Biochemist: The site on this DUF2845 domain-containing protein from Thalassotalea euphylliae is rich in arginine and serine. How does a minibinder accommodate so much positive charge and so many polar groups?

The target is: MLLKYLLTMILSAMASLPLLAMERDRSSVRCDGGHIRHGMDKYQVIGRCGNPRAQETISGDDQVKIDRLVYKFKQSPKAPLIIFTFRGGKLANITESR

The starting binder is: NIQKIIFIYFFIRFDNDQQLANARRRVEQAPDDDDEVFRLLERLEDTQDELDDLQPYIQILIIIDLLQ

Predicted complex (target, then binder):
Amino acid sequence: MLLKYLLTMILSAMASLPLLAMERDRSSVRCDGGHIRHGMDKYQVIGRCGNPRAQETISGDDQVKIDRLVYKFKQSPKAPLIIFTFRGGKLANITESR
Amino acid sequence: NIQKIIFIYFFIRFDNDQQLANARRRVEQAPDDDDEVFRLLERLEDTQDELDDLQPYIQILIIIDLLQ
């Protein structure tokens, strides 16, 4: 039946989209000094998680400042990177990158 | 056997997605030292990632079942 094969093709195409996503959003991260949640400032995150592996600031003076802190909590090659993105000095997004 | 596996996958995914939405709302209201809600959220997000990783294999099983 043609409908059966069309539905199967659509389901197969939809299933492949998650396989391409190497980054995943997180709502929180546990560090040795406590939990990290949205709304924390960069000082709070560094105080709870320690020094980041990498740090960058993207925005200019008049725009919303965007800061990124990159951590790797496990030293295994398979262990993900944790990326904290701050907008206007407050944590807006936590991303797990594989 | 295949149909049961497919059903269990979607049941677990649906249940996990509902608990995750509830946990995210609870974390927004929770104090910083509420370890229980943060541990729950982390586990639900880990489970969601595992389910996402399994989805292509479940899709293959669905195709096999439909062709039979």
């Amino acid at each position: 039946m043609l409908l059966k094969y069309l539905l199967t093709m659509i389901l197969s195409a939809m299933a492949s989209l998650p396989l391409l996503a190497m980054e995943r959003d997180r709502s929180s991260v546990r560090c040795d000094g406590g939990h990290i949640r949205h709304g924390m400032d960069k000082y709070q995150v560094i105080g709870r998680c320690g020094n980041p592996r990498a740090q960058e600031t993207i925005s200019g003076d008049d725009q919303v400042k965007i800061d990124r802190l990159v951590y790797k909590f496990k030293q295994s090659p398979k262990a993900p990177l944790i990326i904290f993105t701050f907008r206007g000095g407050k944590l807006a997004n936590i991303t797990e990158s594989r | 056997n295949i149909q049961k596996i497919i059903f269990i996958y979607f049941f677990i995914r649906f249940d996990n997605d509902q608990q995750l939405a509830n946990a995210r709302r609870r974390v927004e209201q929770a104090p910083d030292d509420d370890d229980e809600v943060f541990r729950l959220l982390e586990r639900l997000e880990d489970t969601q990632d595992e389910l996402d990783d399994l989805q292509p294999y479940i899709q293959i099983l669905i195709i096999i079942d439909l062709l039979q």

Structural biologist: It begins with a loop and two helices facing the site, presenting several carboxylates. Every structure and binding change here is a computational prediction, not an observation.

Biochemist: The binder's loop residue Pro31 grazes target Arg37. Would P31G disrupt binding?

Structural biologist: No, predicted binding looks undisturbed, though the pose is uncertain. The starting design stays.

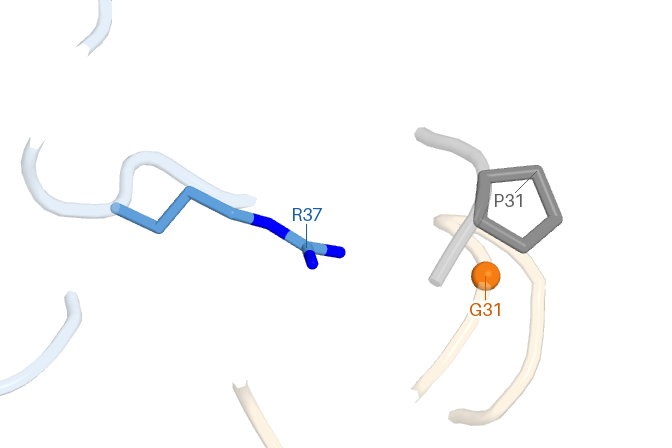
P31G near target Arg37, with the old side chain gray, the new one orange and target residues blue. Here and below, any dashes link polar atoms that lie close in one sampled model; only those that persist from model to model count as bonds in the text.

Biochemist: Binder Val27 hydrogen-bonds through its backbone to target Arg37, Phe38 rests against target Ser28, His35 and Arg37, and Glu45 and Asp46 pair with target Arg26. How does V27L/F38V/E45R/D46E fare?

Structural biologist: Worse in the prediction, with no reliable pose. Shrinking the ring or placing arginine beside arginine could be responsible.

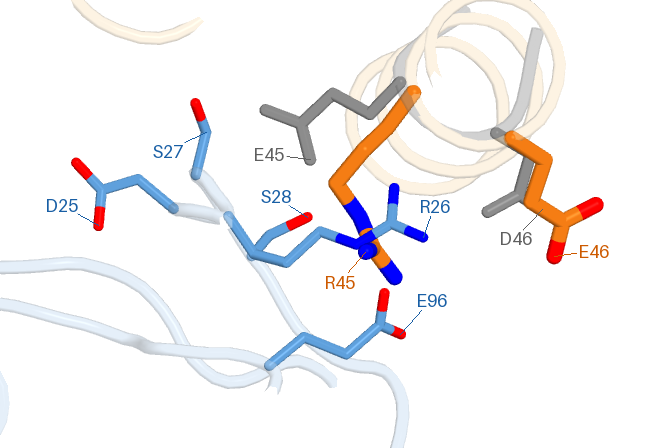
E45R and D46E, laid onto the earlier pose, near target Arg26 and Ser27.

Biochemist: Binder Asp49 forms salt bridges with target Arg24 and Arg26, near target Glu96. Would you expect V27E/D49N, which also replaces that valine, to destabilise the complex?

Structural biologist: Yes, it is likely destabilised. No dependable pose emerges, and neither mutation can be singled out.

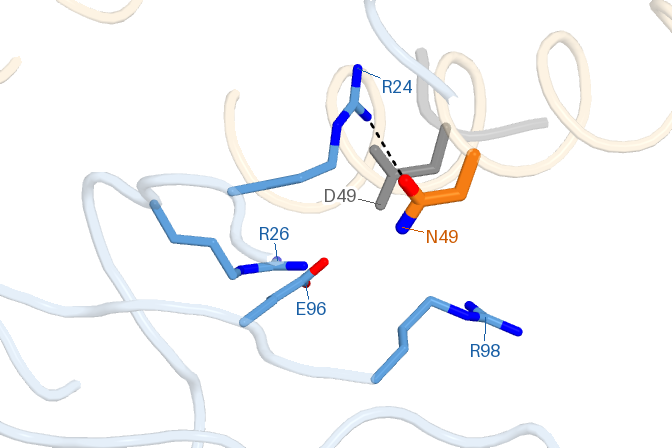
D49N near target Arg24, Arg26 and Glu96.

Biochemist: How does V27L/D46N alter the interaction, given the valine's backbone bond and the aspartate's salt bridge?

Structural biologist: The modelled interaction is enhanced, making this the running best. Binder Leu27 keeps its bond, Asn46 only brushes target Arg26, and Glu45 loses its bridge there too. These contacts don't explain the gain.

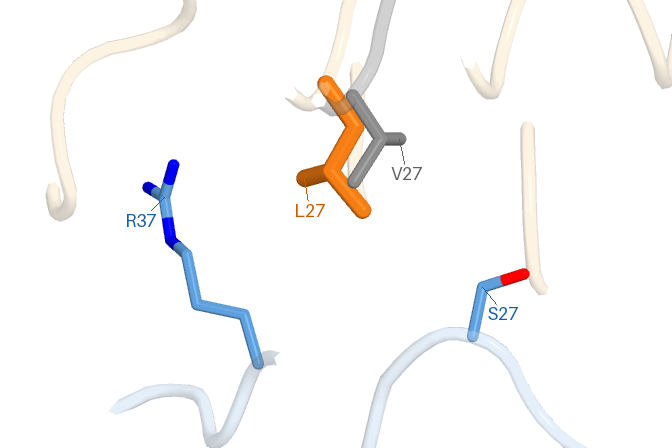
V27L near target Ser27 and Arg37.

Biochemist: Binder Glu45 still lies against target Arg26 and hydrogen-bonds to target Ser27's backbone and side chain, while Gln59 skims target Ala15. Is E45N/Q59R predicted to strengthen or weaken binding?

Structural biologist: To weaken it greatly, leaving no trustworthy pose. Asparagine may be too short to reach the serine, and the added positive charge may be unwelcome.

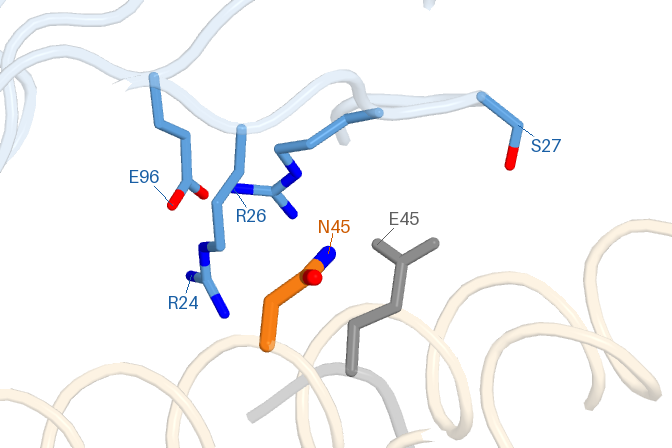
E45N near target Arg26 and Ser27.

Biochemist: Binder Asp35 pairs with target Arg30 and hydrogen-bonds to target His35. Hypothetically, would D35Y/E45W, replacing it and that same glutamate, make binding worse or better?

Structural biologist: Much worse, by prediction, with the pose unresolved. Bulky aromatics probably substitute poorly for carboxylates in this polar patch.

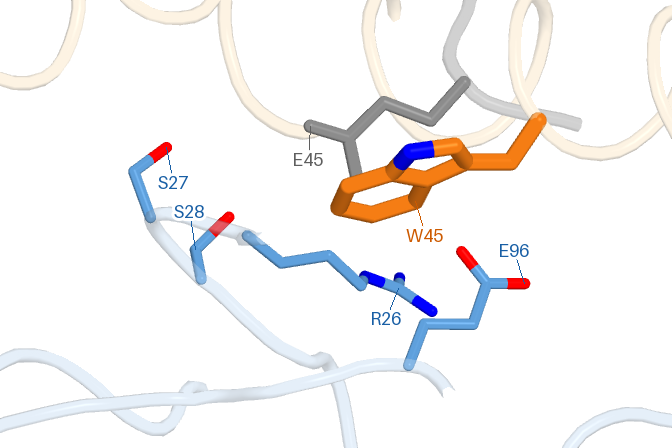
E45W near target Arg26, Ser27 and Ser28.

Biochemist: Binder Leu41 sits against target Ser27. Would L41V disrupt binding?

Structural biologist: No, it greatly enhances predicted binding and joins the running best. Valine scarcely meets the serine. Perhaps the smaller side chain lets neighbouring polar groups settle, though no new contact shows this.

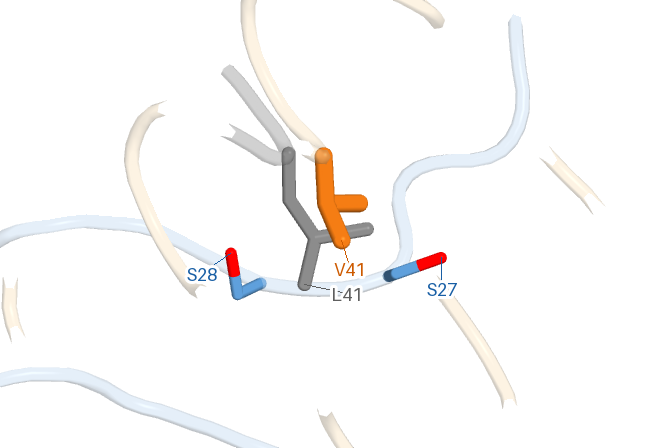
L41V near target Ser27 and Ser28.

Biochemist: Binder Ile8 has no lasting target contact, and Asp49 still bridges target Arg24 and Arg26. How does I8S/D49N compare with the running best?

Structural biologist: It is predicted to fare better, and both mutations stay. Binder Ser8 remains off the interface, Asn49 lies against target Arg24 with a backbone hydrogen bond, and Asn46 gains a hydrogen bond to target Arg26. Relieving repulsion from target Glu96 may help, although D49N also appeared in a weaker candidate and is never isolated.

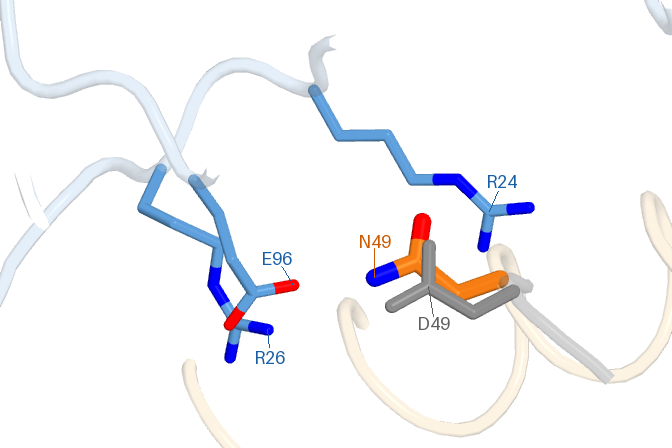
D49N near target Arg24, Arg26 and Glu96.

Biochemist: Binder Ala30 makes a backbone hydrogen bond to target Arg37, and Glu42 grazes target Arg26. Would A30G/E42S destabilise the complex?

Structural biologist: Yes, severely in the model. Both contacts persist, but binder Pro31 loses a backbone bond to Arg37. A looser loop or the lost negative charge might contribute.

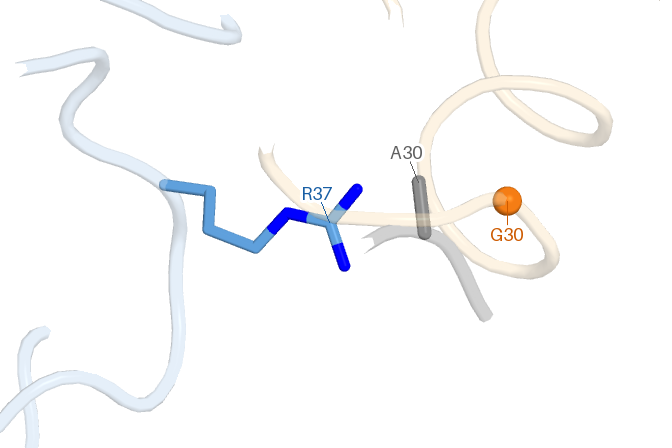
A30G near target Arg37.

Biochemist: Binder Asp32 bridges target Arg37 and Arg48. What does D32Y do to the interaction?

Structural biologist: The predicted interaction is sharply diminished. Tyrosine makes only a backbone bond to Arg37, and the pose shifts, with binder Asp33 taking over both bridges. That suggests this arginine pair favors a carboxylate, at some cost when the binder must move to supply one.

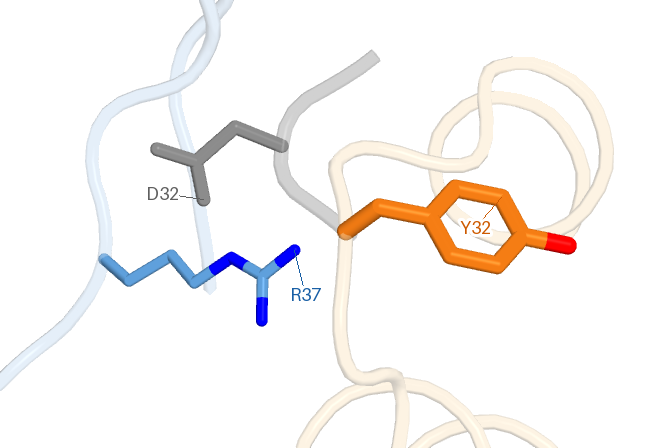
D32Y near target Arg37, with the old binder laid onto the new pose.

Biochemist: Binder Leu27 and Asp32 hold target Arg37, Asp35 bonds to target His35, and Arg39 sits near the like-charged target Arg30. Does L27Q/D32L/D35S/R39V strengthen or weaken binding?

Structural biologist: It is predicted to weaken it greatly, without a credible pose. Losing two carboxylates plausibly outweighs any repulsion relieved.

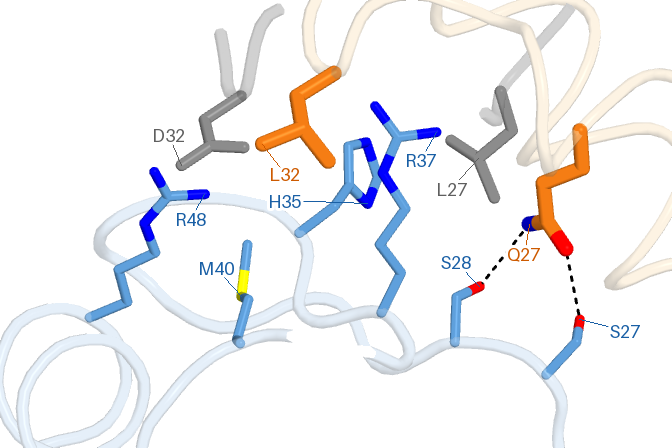
D32L and L27Q near target His35, Arg37 and Arg48.

Biochemist: Binder Asp53 pairs with target Arg24, and Ala30 has its backbone bond to target Arg37. Would A30G/D53K make binding worse or better?

Structural biologist: Neither, in the prediction, so the running best stands. Binder Gly30 keeps its bond and Lys53 finds no steady partner. Binder Glu42 gains a bridge to target Arg26, while Asp32 and Glu45 each lose one. Glycine can apparently be tolerated here, casting suspicion on E42S earlier, without proof.

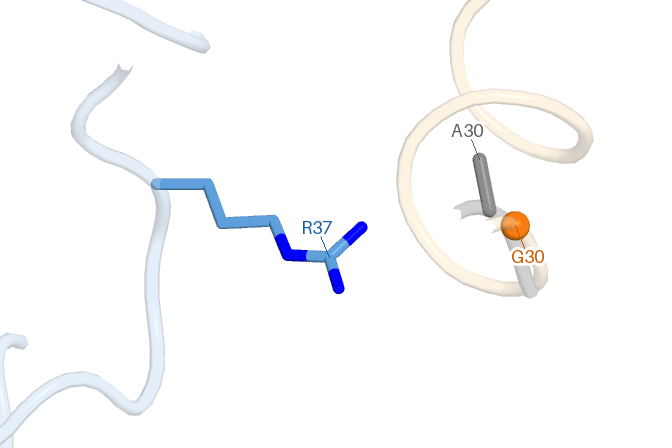
A30G near target Arg37.

Biochemist: Binder Leu27 bonds to target Arg37, and Phe38 covers target Ser28, His35 and Arg37. Would L27E/F38K disrupt binding?

Structural biologist: Yes, predicted binding is badly disrupted. In a different pose, binder Glu27 pairs with target Arg30, while Lys38 brings a like charge near it. The new bridge probably cannot replace the aromatic packing.

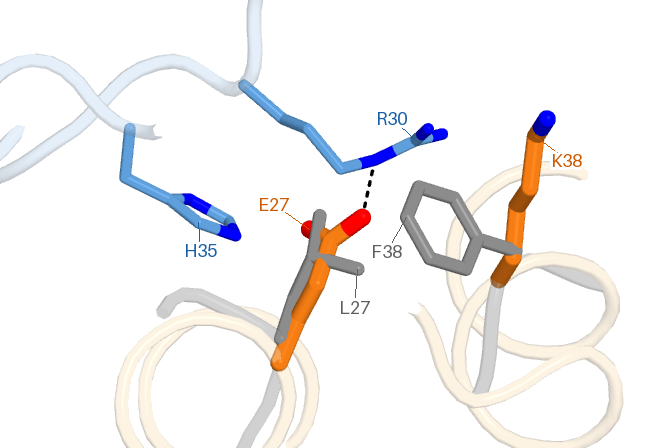
F38K and L27E near target Arg30 and His35, with the old binder laid onto the new pose.

Biochemist: Binder Gln18 has no steady contact, Pro31 and Asn49 make backbone bonds to target Arg37 and Arg24 respectively, and Leu67 brushes target Lys4. How does Q18R/P31G/N49A/L67H fare?

Structural biologist: Better, as modelled, and all four are carried forward. Binder Arg18 and His67 make no lasting contacts, Gly31 keeps its bond, and Ala49 rests against target Arg24. That arginine gains a hydrogen bond from binder Gln48 and switches its salt bridge from Asp53 to Asp52. Alanine may make room for this, but the credit cannot be divided.

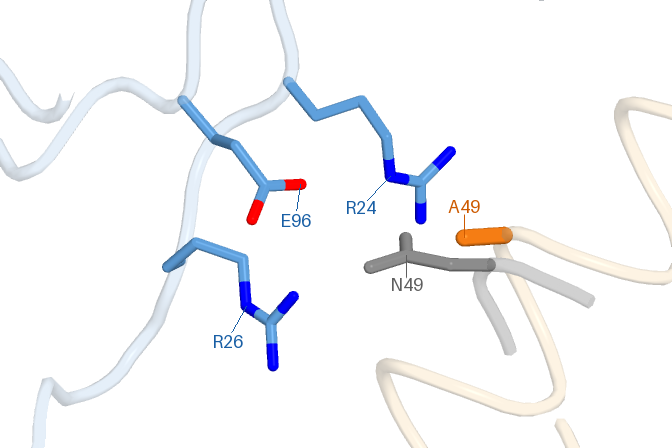
N49A near target Arg24, Arg26 and Glu96.

Biochemist: Binder Asn46 hydrogen-bonds to target Arg26. Would you expect N46Q to destabilise the complex?

Structural biologist: No, stability likely stays the same, and asparagine is retained. The longer amide bonds to target Arg24, which loses binder Gln48 and Asp52, while Glu42 replaces Glu45 in bridging target Arg26. The exchanges seem to cancel.

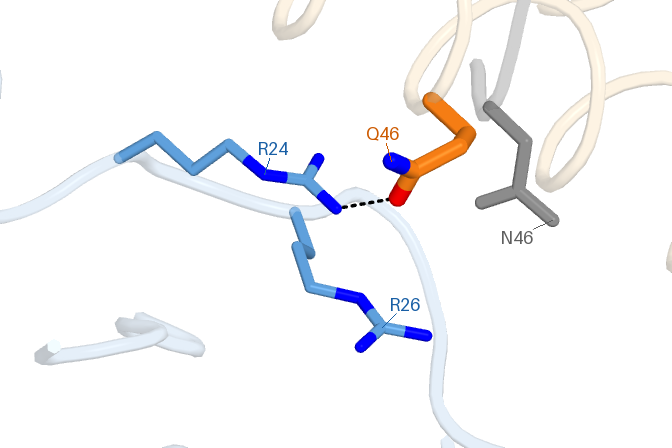
N46Q near target Arg24 and Arg26.

Biochemist: The binder's own Arg24 hydrogen-bonds to target Ser27 and its Asp35 to target His35, while its Gln55 and Leu66 lie against target Ser16 and Tyr5. How does R24N/D35M/Q55F/L66S alter the interaction?

Structural biologist: It is greatly diminished in the prediction, and no convincing pose remains. Several contacts are put at risk together, so the cause is unclear.

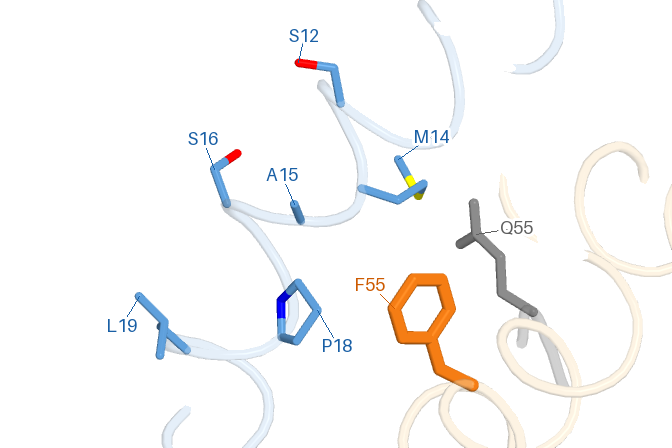
Q55F near target Ala15, Ser16 and Leu19.

Biochemist: Which candidate is best overall?

Structural biologist: The one carrying I8S/Q18R/V27L/P31G/L41V/D46N/D49A/L67H. It is predicted to bind far better than the start, with a confidently modelled interface.

Its sequence is: NIQKIIFSYFFIRFDNDRQLANARRRLEQAGDDDDEVFRLVERLENTQAELDDLQPYIQILIIIDLHQ

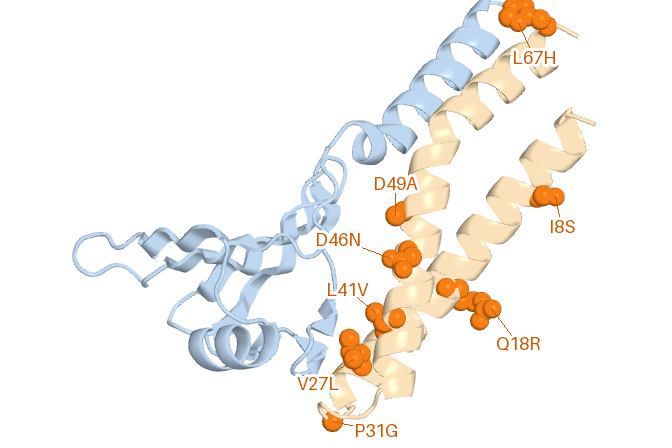
The final complex, target pale blue and binder pale orange, with side chains that differ from the start as orange spheres.

Biochemist: So what does this target want from a binder?

Structural biologist: The predictions favor well-placed carboxylates: binder Asp32 between target Arg37 and Arg48, Asp35 at target His35, and Glu45 at target Arg26 and Ser27. The backbone at binder positions 27, 30 and 31 holds target Arg37, with aromatic Phe38 packed alongside, while the binder's Arg24 bonds to target Ser27.

More acid is not always favored. Improved candidates carry a neutral amide at binder position 46 and a small uncharged residue at 49, leaving Gln48 and Asp52 to meet target Arg24. The clearest single gain is valine replacing leucine at binder position 41.

The predictions argue against bulky replacements for binder Asp32, Asp35 or Glu45, against losing Phe38, and against glutamate or glutamine at position 27. Only the Asp32 warning rests on a single mutation; the others come from combinations and are less certain.